Biochemist: Glycine and alanine offer a binder little to grip, and this site on the XisI protein from Gemmata mixes them with basic residues across helices and loops. How does a nanobody fit such a surface?

The target is: MDKLTGYRRAVRHVLDGYASWLARPGSSIRYEVVFDPVLDHFELVRFGWDGGRRVHGVMFHLDIIDGKIWVRYDGTDRPIAEELVRAGVPKGDIVLAEHPPEVRPHTGYGVG

The starting nanobody, numbered sequentially rather than by an antibody scheme, is: EVQLVESGGGLVQAGGSLRLSCVASGITISDSSLAWYRQPPGNERDWVATIFFSNTEYADSVKGRFTVSRDNAKNTLYLQMNSLEPEDTATYYCWDYFEDIWGQGTLVTVSS

In silico complex, binder last:
């Protein structure tokens, strides 16, 4: 297995773990992984109804670009970058893209 | 069928060293993300270390004292534990991140 295939699997397993962790029995709110390993776009989407209110939003948005995992959006208080590290992805291959480029060298993660 | 079997636990004095082994079957360890976790008595499992391809990652509490490695010919994951402290007392488990399979654990007791 090459490194890129391994990173796609790591992303999949991390996102699946969040979906399981966030799910609530009896809730009409669902958490679904959108996994596009052809274009390397990955998301966890939260949607449904909270009483009479529609809920719809992206919880995570990850891309793989040139062998690095870009965290475009992290909507939780459990940072997905830390879970990727625990899955064995080196910090230098994770880009915290919610930060502007000039901040990234100071995060301890990759710069792109 | 993936199976993980830990061994090498025991009683060791503080400051001592111990090497744990995890023998895998049903997978090639070079193709997986493999981790060590530990569960101190009466507590939850804590992440210790992960190896994935050539990358290794460690929890802050063990960094510089523990080393994770593998022997592809023996399909075996190792955890070398040096400078052991009483707080390292725990049941140690190996875990395959991609298959979500745990071993049965091996007990390490560090005495003062």
């Amino acid at each position: 297995m090459d490194k890129l295939t391994g990173y796609r699997r790591a992303v999949r397993h991390v996102l699946d773990g969040y979906a399981s962790w966030l799910a609530r029995p009896g809730s009409s709110i669902r958490y679904e992984v959108v996994f596009d390993p052809v274009l390397d776009h990955f998301e966890l989407v939260r949607f449904g109804w909270d009483g009479g209110r529609r809920v719809h939003g992206v919880m995570f948005h990850l891309d793989i670009i040139d062998g690095k995992i870009w965290v475009r959006y992290d909507g939780t208080d459990r940072p997905i970058a830390e879970e990727l590290v625990r899955a064995g992805v080196p910090k230098g291959d994770i880009v915290l893209a919610e930060h502007p480029p000039e901040v990234r060298p100071h995060t301890g993660y990759g710069v792109g | 069928e993936v199976q993980l079997v830990e061994s090498g636990g025991g009683l060791v004095q503080a400051g001592g060293s111990l090497r744990l082994s995890c023998v895998a079957s049903g997978i090639t360890i070079s193709d997986s993300s493999l981790a060590w976790y530990r569960q101190p008595p009466g507590n939850e499992r804590d992440w210790v270390a992960t190896i994935f391809f050539s990358n290794t990652e460690y929890a802050d509490s063990v960094k510089g004292r523990f080393t994770v490695s593998r022997d592809n010919a023996k399909n075996t994951l190792y955890l070398q534990m040096n400078s052991l402290e009483p707080e390292d007392t725990a049941t140690y488990y190996c875990w395959d991140y991609f298959e979500d399979i745990w071993g049965q654990g091996t007990l390490v007791t560090v005495s003062s």

Structural biologist: All the structures and binding outcomes here are computed estimates; none has been measured. Each variant makes replacements in the nanobody and is compared with the best design so far.

Biochemist: In CDR3, Tyr97 rests on the target's His13 and Ala87, and Phe98 on its Met1, Arg9, Ala10 and His13. Does p.Tyr97Arg/p.Phe98Ser compromise predicted recognition?

Structural biologist: Yes, severely. No reliable complex emerges. Losing both rings probably strips away nonpolar contact, though their effects cannot be separated.

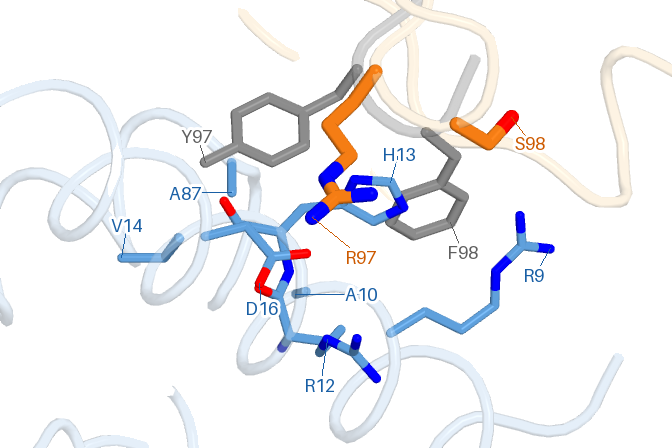
The p.Tyr97Arg/p.Phe98Ser variant overlaid on the earlier pose near target Arg9, His13 and Ala87, with old side chains gray, new ones orange and target residues blue. Each close-up shows one of several predicted models, with close polar atoms joined by dashes; only those that persist from model to model count as bonds in the text.

Biochemist: Glu99, also in CDR3, has no steady contact with the target. Is predicted binding diminished in the p.Glu99Pro variant?

Structural biologist: Yes, diminished. Proline makes no steady contact either, yet the nanobody docks differently. Its restricted backbone may reshape the loop.

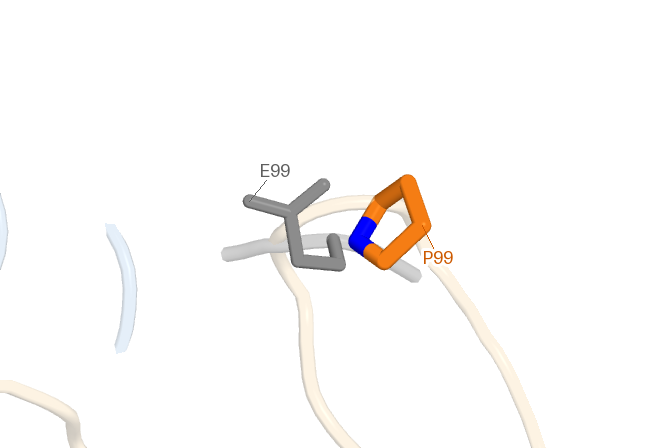
The p.Glu99Pro replacement, old binder overlaid on the new pose, with no target residue close enough to draw.

Biochemist: Asn55 in CDR2 hydrogen-bonds to the target's Gly88 backbone and touches Pro90. Tell me whether p.Asn55Gln leaves modelled binding better or worse.

Structural biologist: Worse. Glutamine trades that bond for one to the target's Tyr7 and touches Lys3 and Pro90, which the binder's Glu57 now also meets. Despite the added contacts, the longer side chain may fit less comfortably.

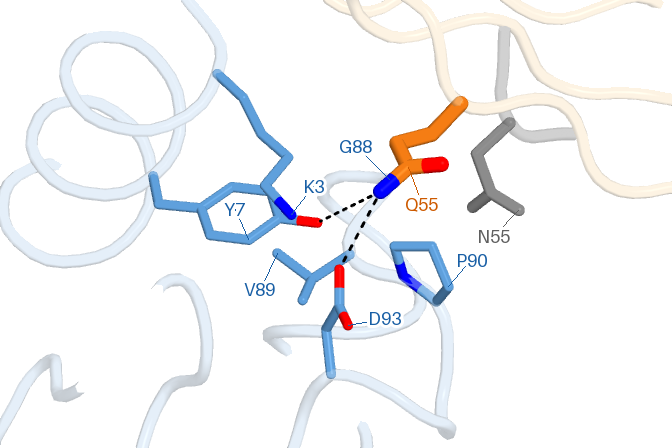
The p.Asn55Gln replacement beside target Lys3, Tyr7, Gly88 and Pro90.

Biochemist: Thr50 in CDR2 hydrogen-bonds to the target's Arg86 backbone and lies against Gly88. Does p.Thr50Asp compromise expected recognition?

Structural biologist: Yes, drastically, with no dependable docking. Threonine's hydroxyl can donate a hydrogen bond to a backbone carbonyl. A carboxylate cannot, and is probably costly to bury here.

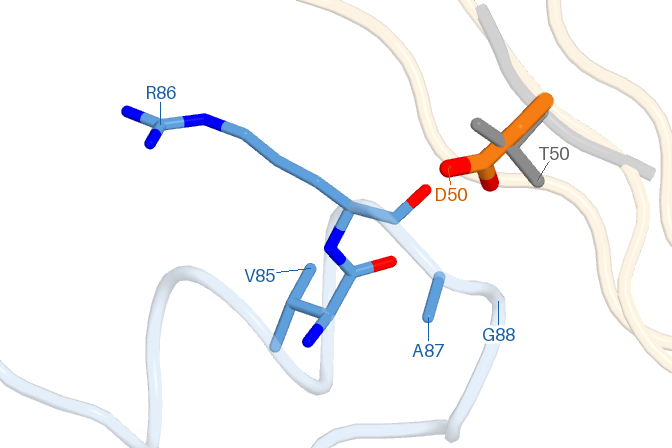
The p.Thr50Asp variant overlaid on the earlier pose near target Arg86 and Gly88.

Biochemist: Take Tyr97 alone, against the target's His13 and Ala87. Is predicted binding diminished with p.Tyr97Lys?

Structural biologist: Yes, greatly. The model cannot place the nanobody with confidence. Together with the arginine variant, this suggests the patch disfavors positive charge.

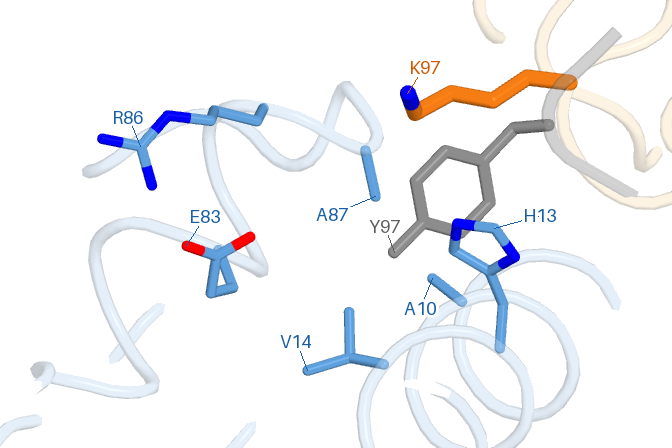
The p.Tyr97Lys replacement near target Ala10, His13 and Ala87.

Biochemist: Phe53 in CDR2 covers the target's Met1, Asp2 and Lys3, while Asp100 in CDR3 has no lasting contact. Does p.Phe53Leu/p.Asp100Asn leave modelled binding better or worse?

Structural biologist: Better, and both replacements carry forward. Leu53 keeps Met1 and Lys3 and exchanges Asp2 for Tyr7; Asn100 still has no stable partner. The binder's Glu57 gains contact with Gly88, while its Asp31 loosens from Met1. Leucine may fit more neatly, but removing a charge could also contribute.

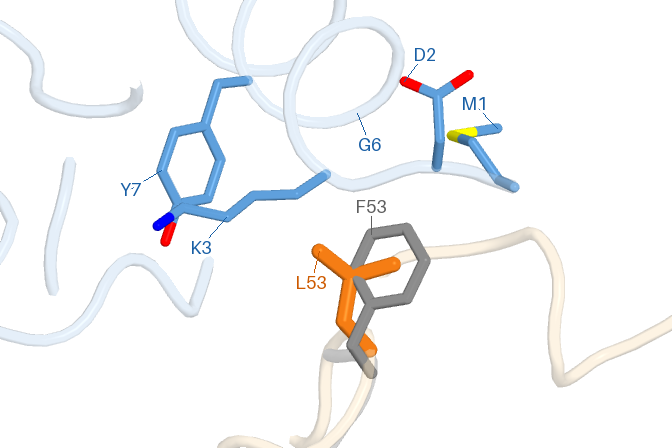
The p.Phe53Leu replacement beside target Met1, Asp2, Lys3 and Tyr7.

Biochemist: Phe52 in CDR2 lies on the target's Gly6, Tyr7 and Gly88, and Asn55 still meets Gly88 and Pro90. Does p.Phe52Asp/p.Asn55Val compromise predicted recognition?

Structural biologist: Yes, badly; no convincing arrangement appears. Glycines leave a flat surface that a ring should cover better than a carboxylate, although valine also gives up a hydrogen bond.

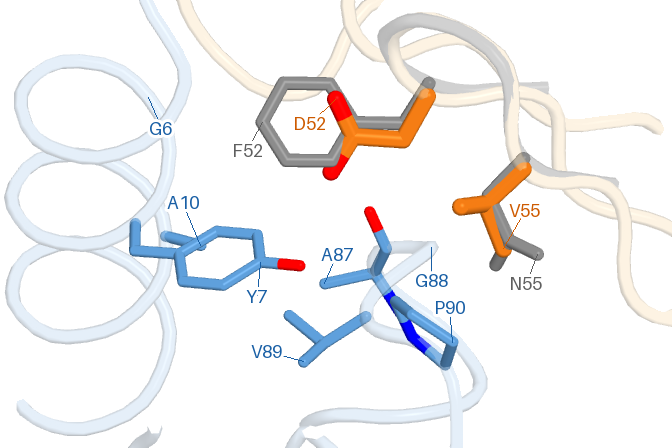
The p.Phe52Asp/p.Asn55Val variant overlaid on the earlier pose near target Gly6, Tyr7, Gly88 and Pro90.

Biochemist: Phe98 spans the target's Met1, Arg9, Ala10 and His13. Is expected binding diminished in the p.Phe98Gln variant?

Structural biologist: Yes, sharply, and the docking becomes uncertain. This single replacement suggests that a polar amide cannot stand in for the broad nonpolar ring.

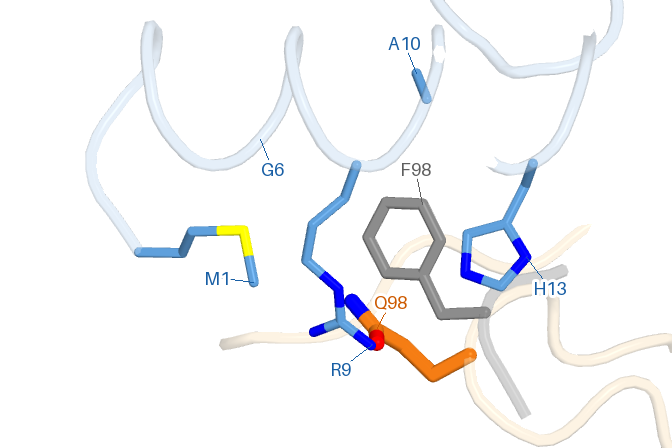
The p.Phe98Gln variant overlaid on the earlier pose near target Met1, Arg9, Ala10 and His13.

Biochemist: Glu57 in CDR2 leans on the target's Val85 and Gly88. Tell me whether p.Glu57Arg makes predicted binding better or worse.

Structural biologist: Far worse, without a trustworthy complex. Glutamate has no salt bridge to lose, but arginine's bulk, or its charge near the target's Arg86, may be unwelcome.

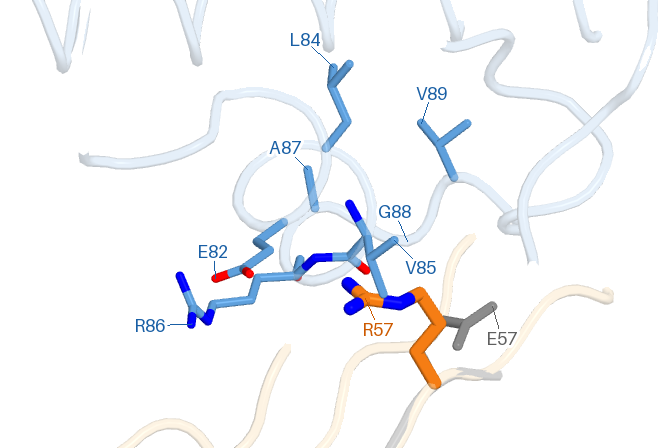
The p.Glu57Arg variant overlaid on the earlier pose near target Val85, Arg86 and Gly88.

Biochemist: Asp31 in CDR1 only grazes the target's Met1 and Arg9, while Phe52 covers Gly6, Tyr7 and Gly88. Does p.Asp31Arg/p.Phe52Ile compromise modelled recognition?

Structural biologist: Yes, heavily. The nanobody finds no well-defined position. Branched isoleucine may not reproduce the ring's flat face, or the new arginine may repel Arg9.

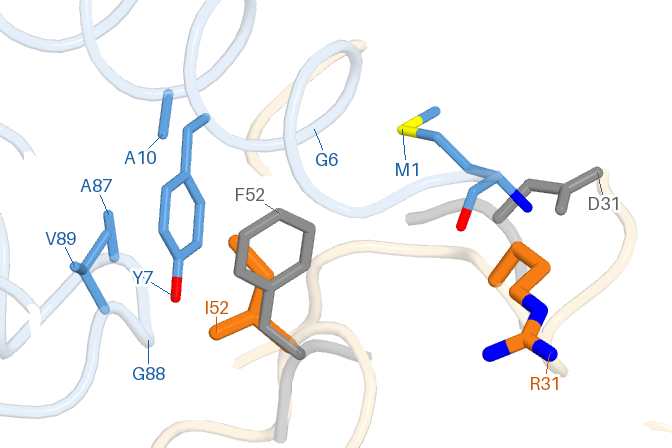
The p.Asp31Arg/p.Phe52Ile variant overlaid on the earlier pose near target Met1, Gly6, Tyr7 and Gly88.

Biochemist: Asn55 contacts the target's Gly88 and Pro90, and Tyr97 now touches its His13, Val14 and Ala87. Is predicted binding diminished with p.Asn55Leu/p.Tyr97Ser?

Structural biologist: Yes, diminished. The nanobody shifts, with Leu55 against the target's Tyr18, Trp21, Arg78 and Glu83, and Ser97 hydrogen-bonded to its Ser20. Either replacement might have loosened the original grip.

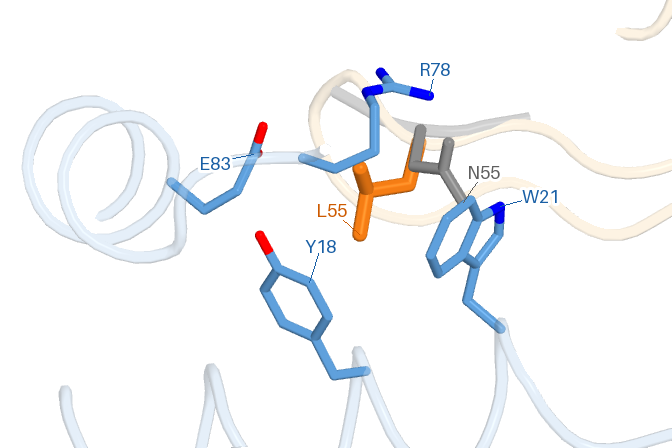
The p.Asn55Leu replacement, old binder overlaid on the new pose, near target Tyr18, Trp21, Arg78 and Glu83.

Biochemist: Consider Asp31, brushing the target's Met1 and Arg9, with Asn55, bonded to Gly88 and touching Pro90. Does p.Asp31Glu/p.Asn55Ser leave expected binding better or worse?

Structural biologist: Better, so both are kept. Glu31 remains just as peripheral, and Ser55 retains only Pro90. The Gly88 bond therefore seems dispensable. A small residue may suit position 55, but the contacts do not explain the gain or assign it to either replacement.

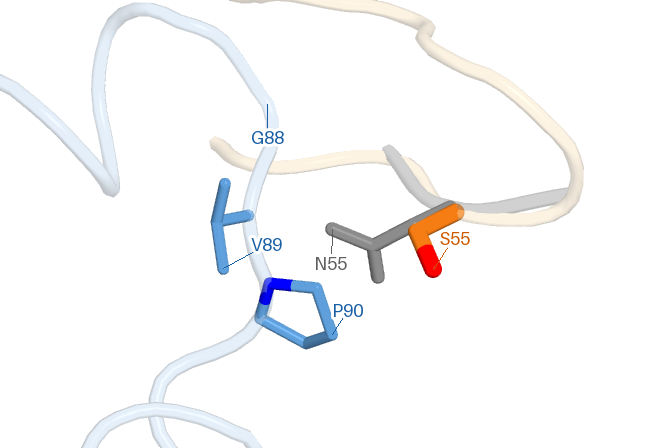
The p.Asn55Ser replacement beside target Gly88, Val89 and Pro90.

Biochemist: Ser33 in CDR1 hydrogen-bonds to the target's Ala87 backbone. Thr50 bonds to its Arg86 backbone and now nestles against Arg86, Ala87 and Gly88. Does p.Ser33Tyr/p.Thr50Glu compromise predicted recognition?

Structural biologist: Yes, profoundly, leaving no credible complex. Both small hydroxyl residues sit close to the target's backbone, where a ring or a longer acid probably lacks room.

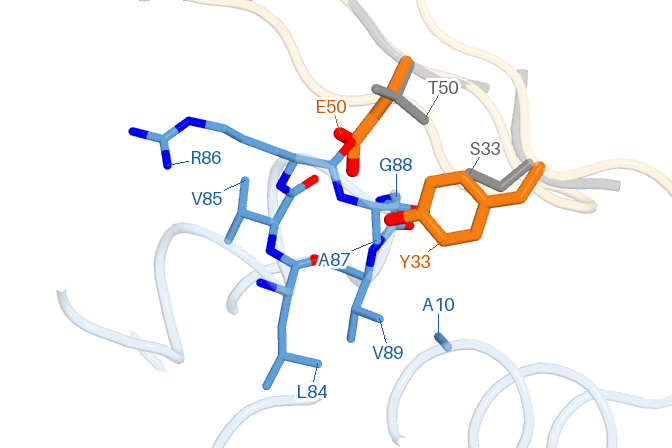
The p.Ser33Tyr/p.Thr50Glu variant overlaid on the earlier pose near target Arg86, Ala87 and Gly88.

Biochemist: With Thr50 on that same stretch and Ser55 on the target's Pro90, is modelled binding diminished by p.Thr50Glu/p.Ser55Phe?

Structural biologist: Yes, markedly, and the placement is unreliable. An acid at 50 is a plausible cause, given the aspartate result, so this says little about phenylalanine at 55.

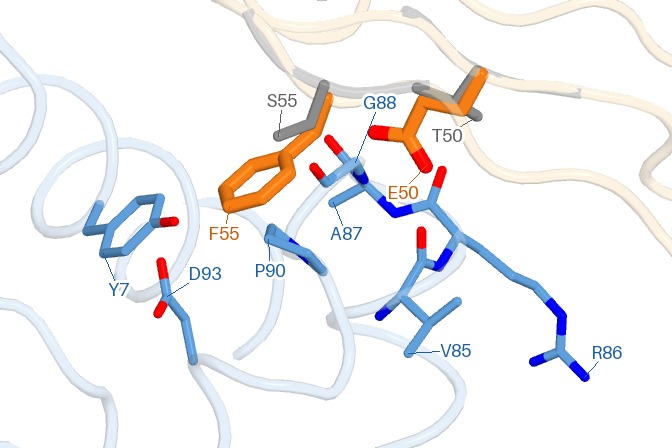
The p.Thr50Glu/p.Ser55Phe variant overlaid on the earlier pose near target Arg86, Gly88 and Pro90.

Biochemist: Thr50 holds the target's Arg86 to Gly88, while Phe98 touches its Arg9, Ala10 and His13, with a backbone hydrogen bond to His13. Tell me whether p.Thr50Phe/p.Phe98His leaves predicted binding better or worse.

Structural biologist: Much worse; the model settles on no clear complex. Phenylalanine may crowd position 50, and histidine offers a smaller, more polar ring at 98. Either could be responsible.

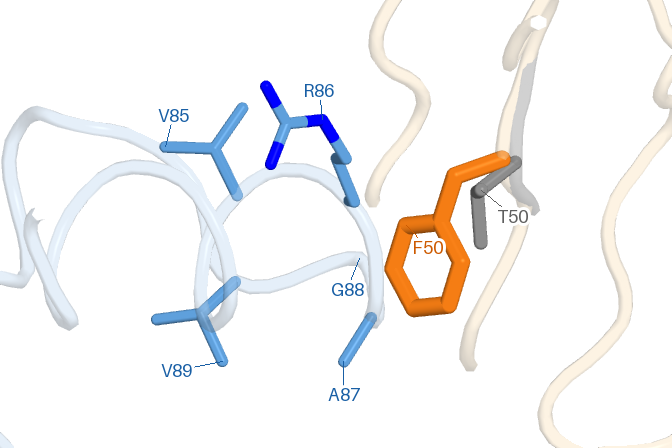
The p.Thr50Phe replacement overlaid on the earlier pose near target Arg86, Ala87 and Gly88.

Biochemist: Tyr97 lies against the target's His13, Val14 and Ala87. Does p.Tyr97Leu compromise expected recognition?

Structural biologist: No, predicted recognition improves, and leucine stays. It sits against the target's Ala10 and His13. Since the lysine, arginine and serine variants all fared worse, this position seems to want nonpolar bulk, with no need for a ring.

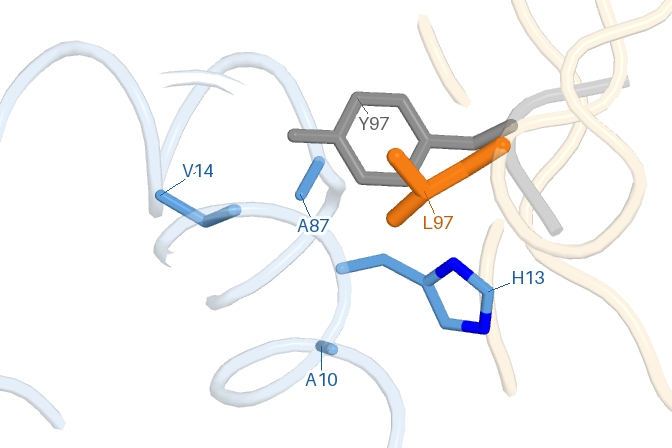
The p.Tyr97Leu replacement beside target Ala10, His13, Val14 and Ala87.

Biochemist: Ser33 still bonds to the target's Ala87 backbone. Is predicted binding diminished in the p.Ser33Met variant?

Structural biologist: Yes, greatly. Methionine loses that bond and touches the target's Gly6, Ala10 and Gly88. The binder's Phe52, Glu57 and Trp95 gain contacts with Lys3, the Lys91 backbone and His13, respectively. However, Thr50 loses packing against Arg86 and Ala87, and Phe52 leaves Ala10. The larger residue probably pushes its neighbors out of place.

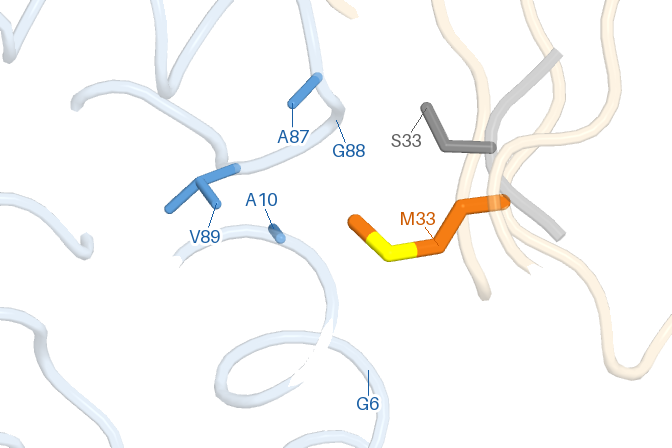
The p.Ser33Met replacement beside target Gly6, Ala10, Ala87 and Gly88.

Biochemist: Which design comes out best overall?

Structural biologist: The one carrying p.Asp31Glu/p.Phe53Leu/p.Asn55Ser/p.Tyr97Leu/p.Asp100Asn. It is predicted to bind far better than the start, with a confidently modelled interface.

Its sequence is: EVQLVESGGGLVQAGGSLRLSCVASGITISESSLAWYRQPPGNERDWVATIFLSSTEYADSVKGRFTVSRDNAKNTLYLQMNSLEPEDTATYYCWDLFENIWGQGTLVTVSS

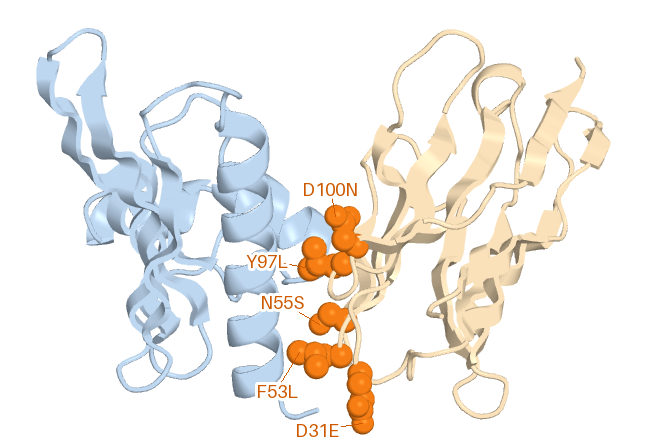
The whole final complex, with the target pale blue, the binder pale orange and side chains that differ from the start as orange spheres.

Biochemist: What does this target want from a binder?

Structural biologist: The predictions favor small hydroxyl residues, Ser33 and Thr50, bonded to the target's backbone at Ala87 and Arg86, with framework Trp47 also holding Arg86. They favor nonpolar cover around these bonds: Phe52 over the target's Gly6, Tyr7, Ala10 and Gly88, Leu97 on Ala10 and His13, and Phe98 across Met1, Arg9 and His13. At the edge, the binder's Leu53 meets Met1, Lys3 and Tyr7, Ser55 meets Pro90, and Glu57 lies along Val85, Gly88 and Pro90.

On single replacements, the predictions argue against methionine at 33, an acid at 50, glutamine at 55 or 98, positive charge at 57 or 97, and proline at 99. The case for Phe52, Leu53 and Ser55 is less direct, because it rests on paired replacements. Overall, the models favor a close fit to the target's backbone over simply adding contacts.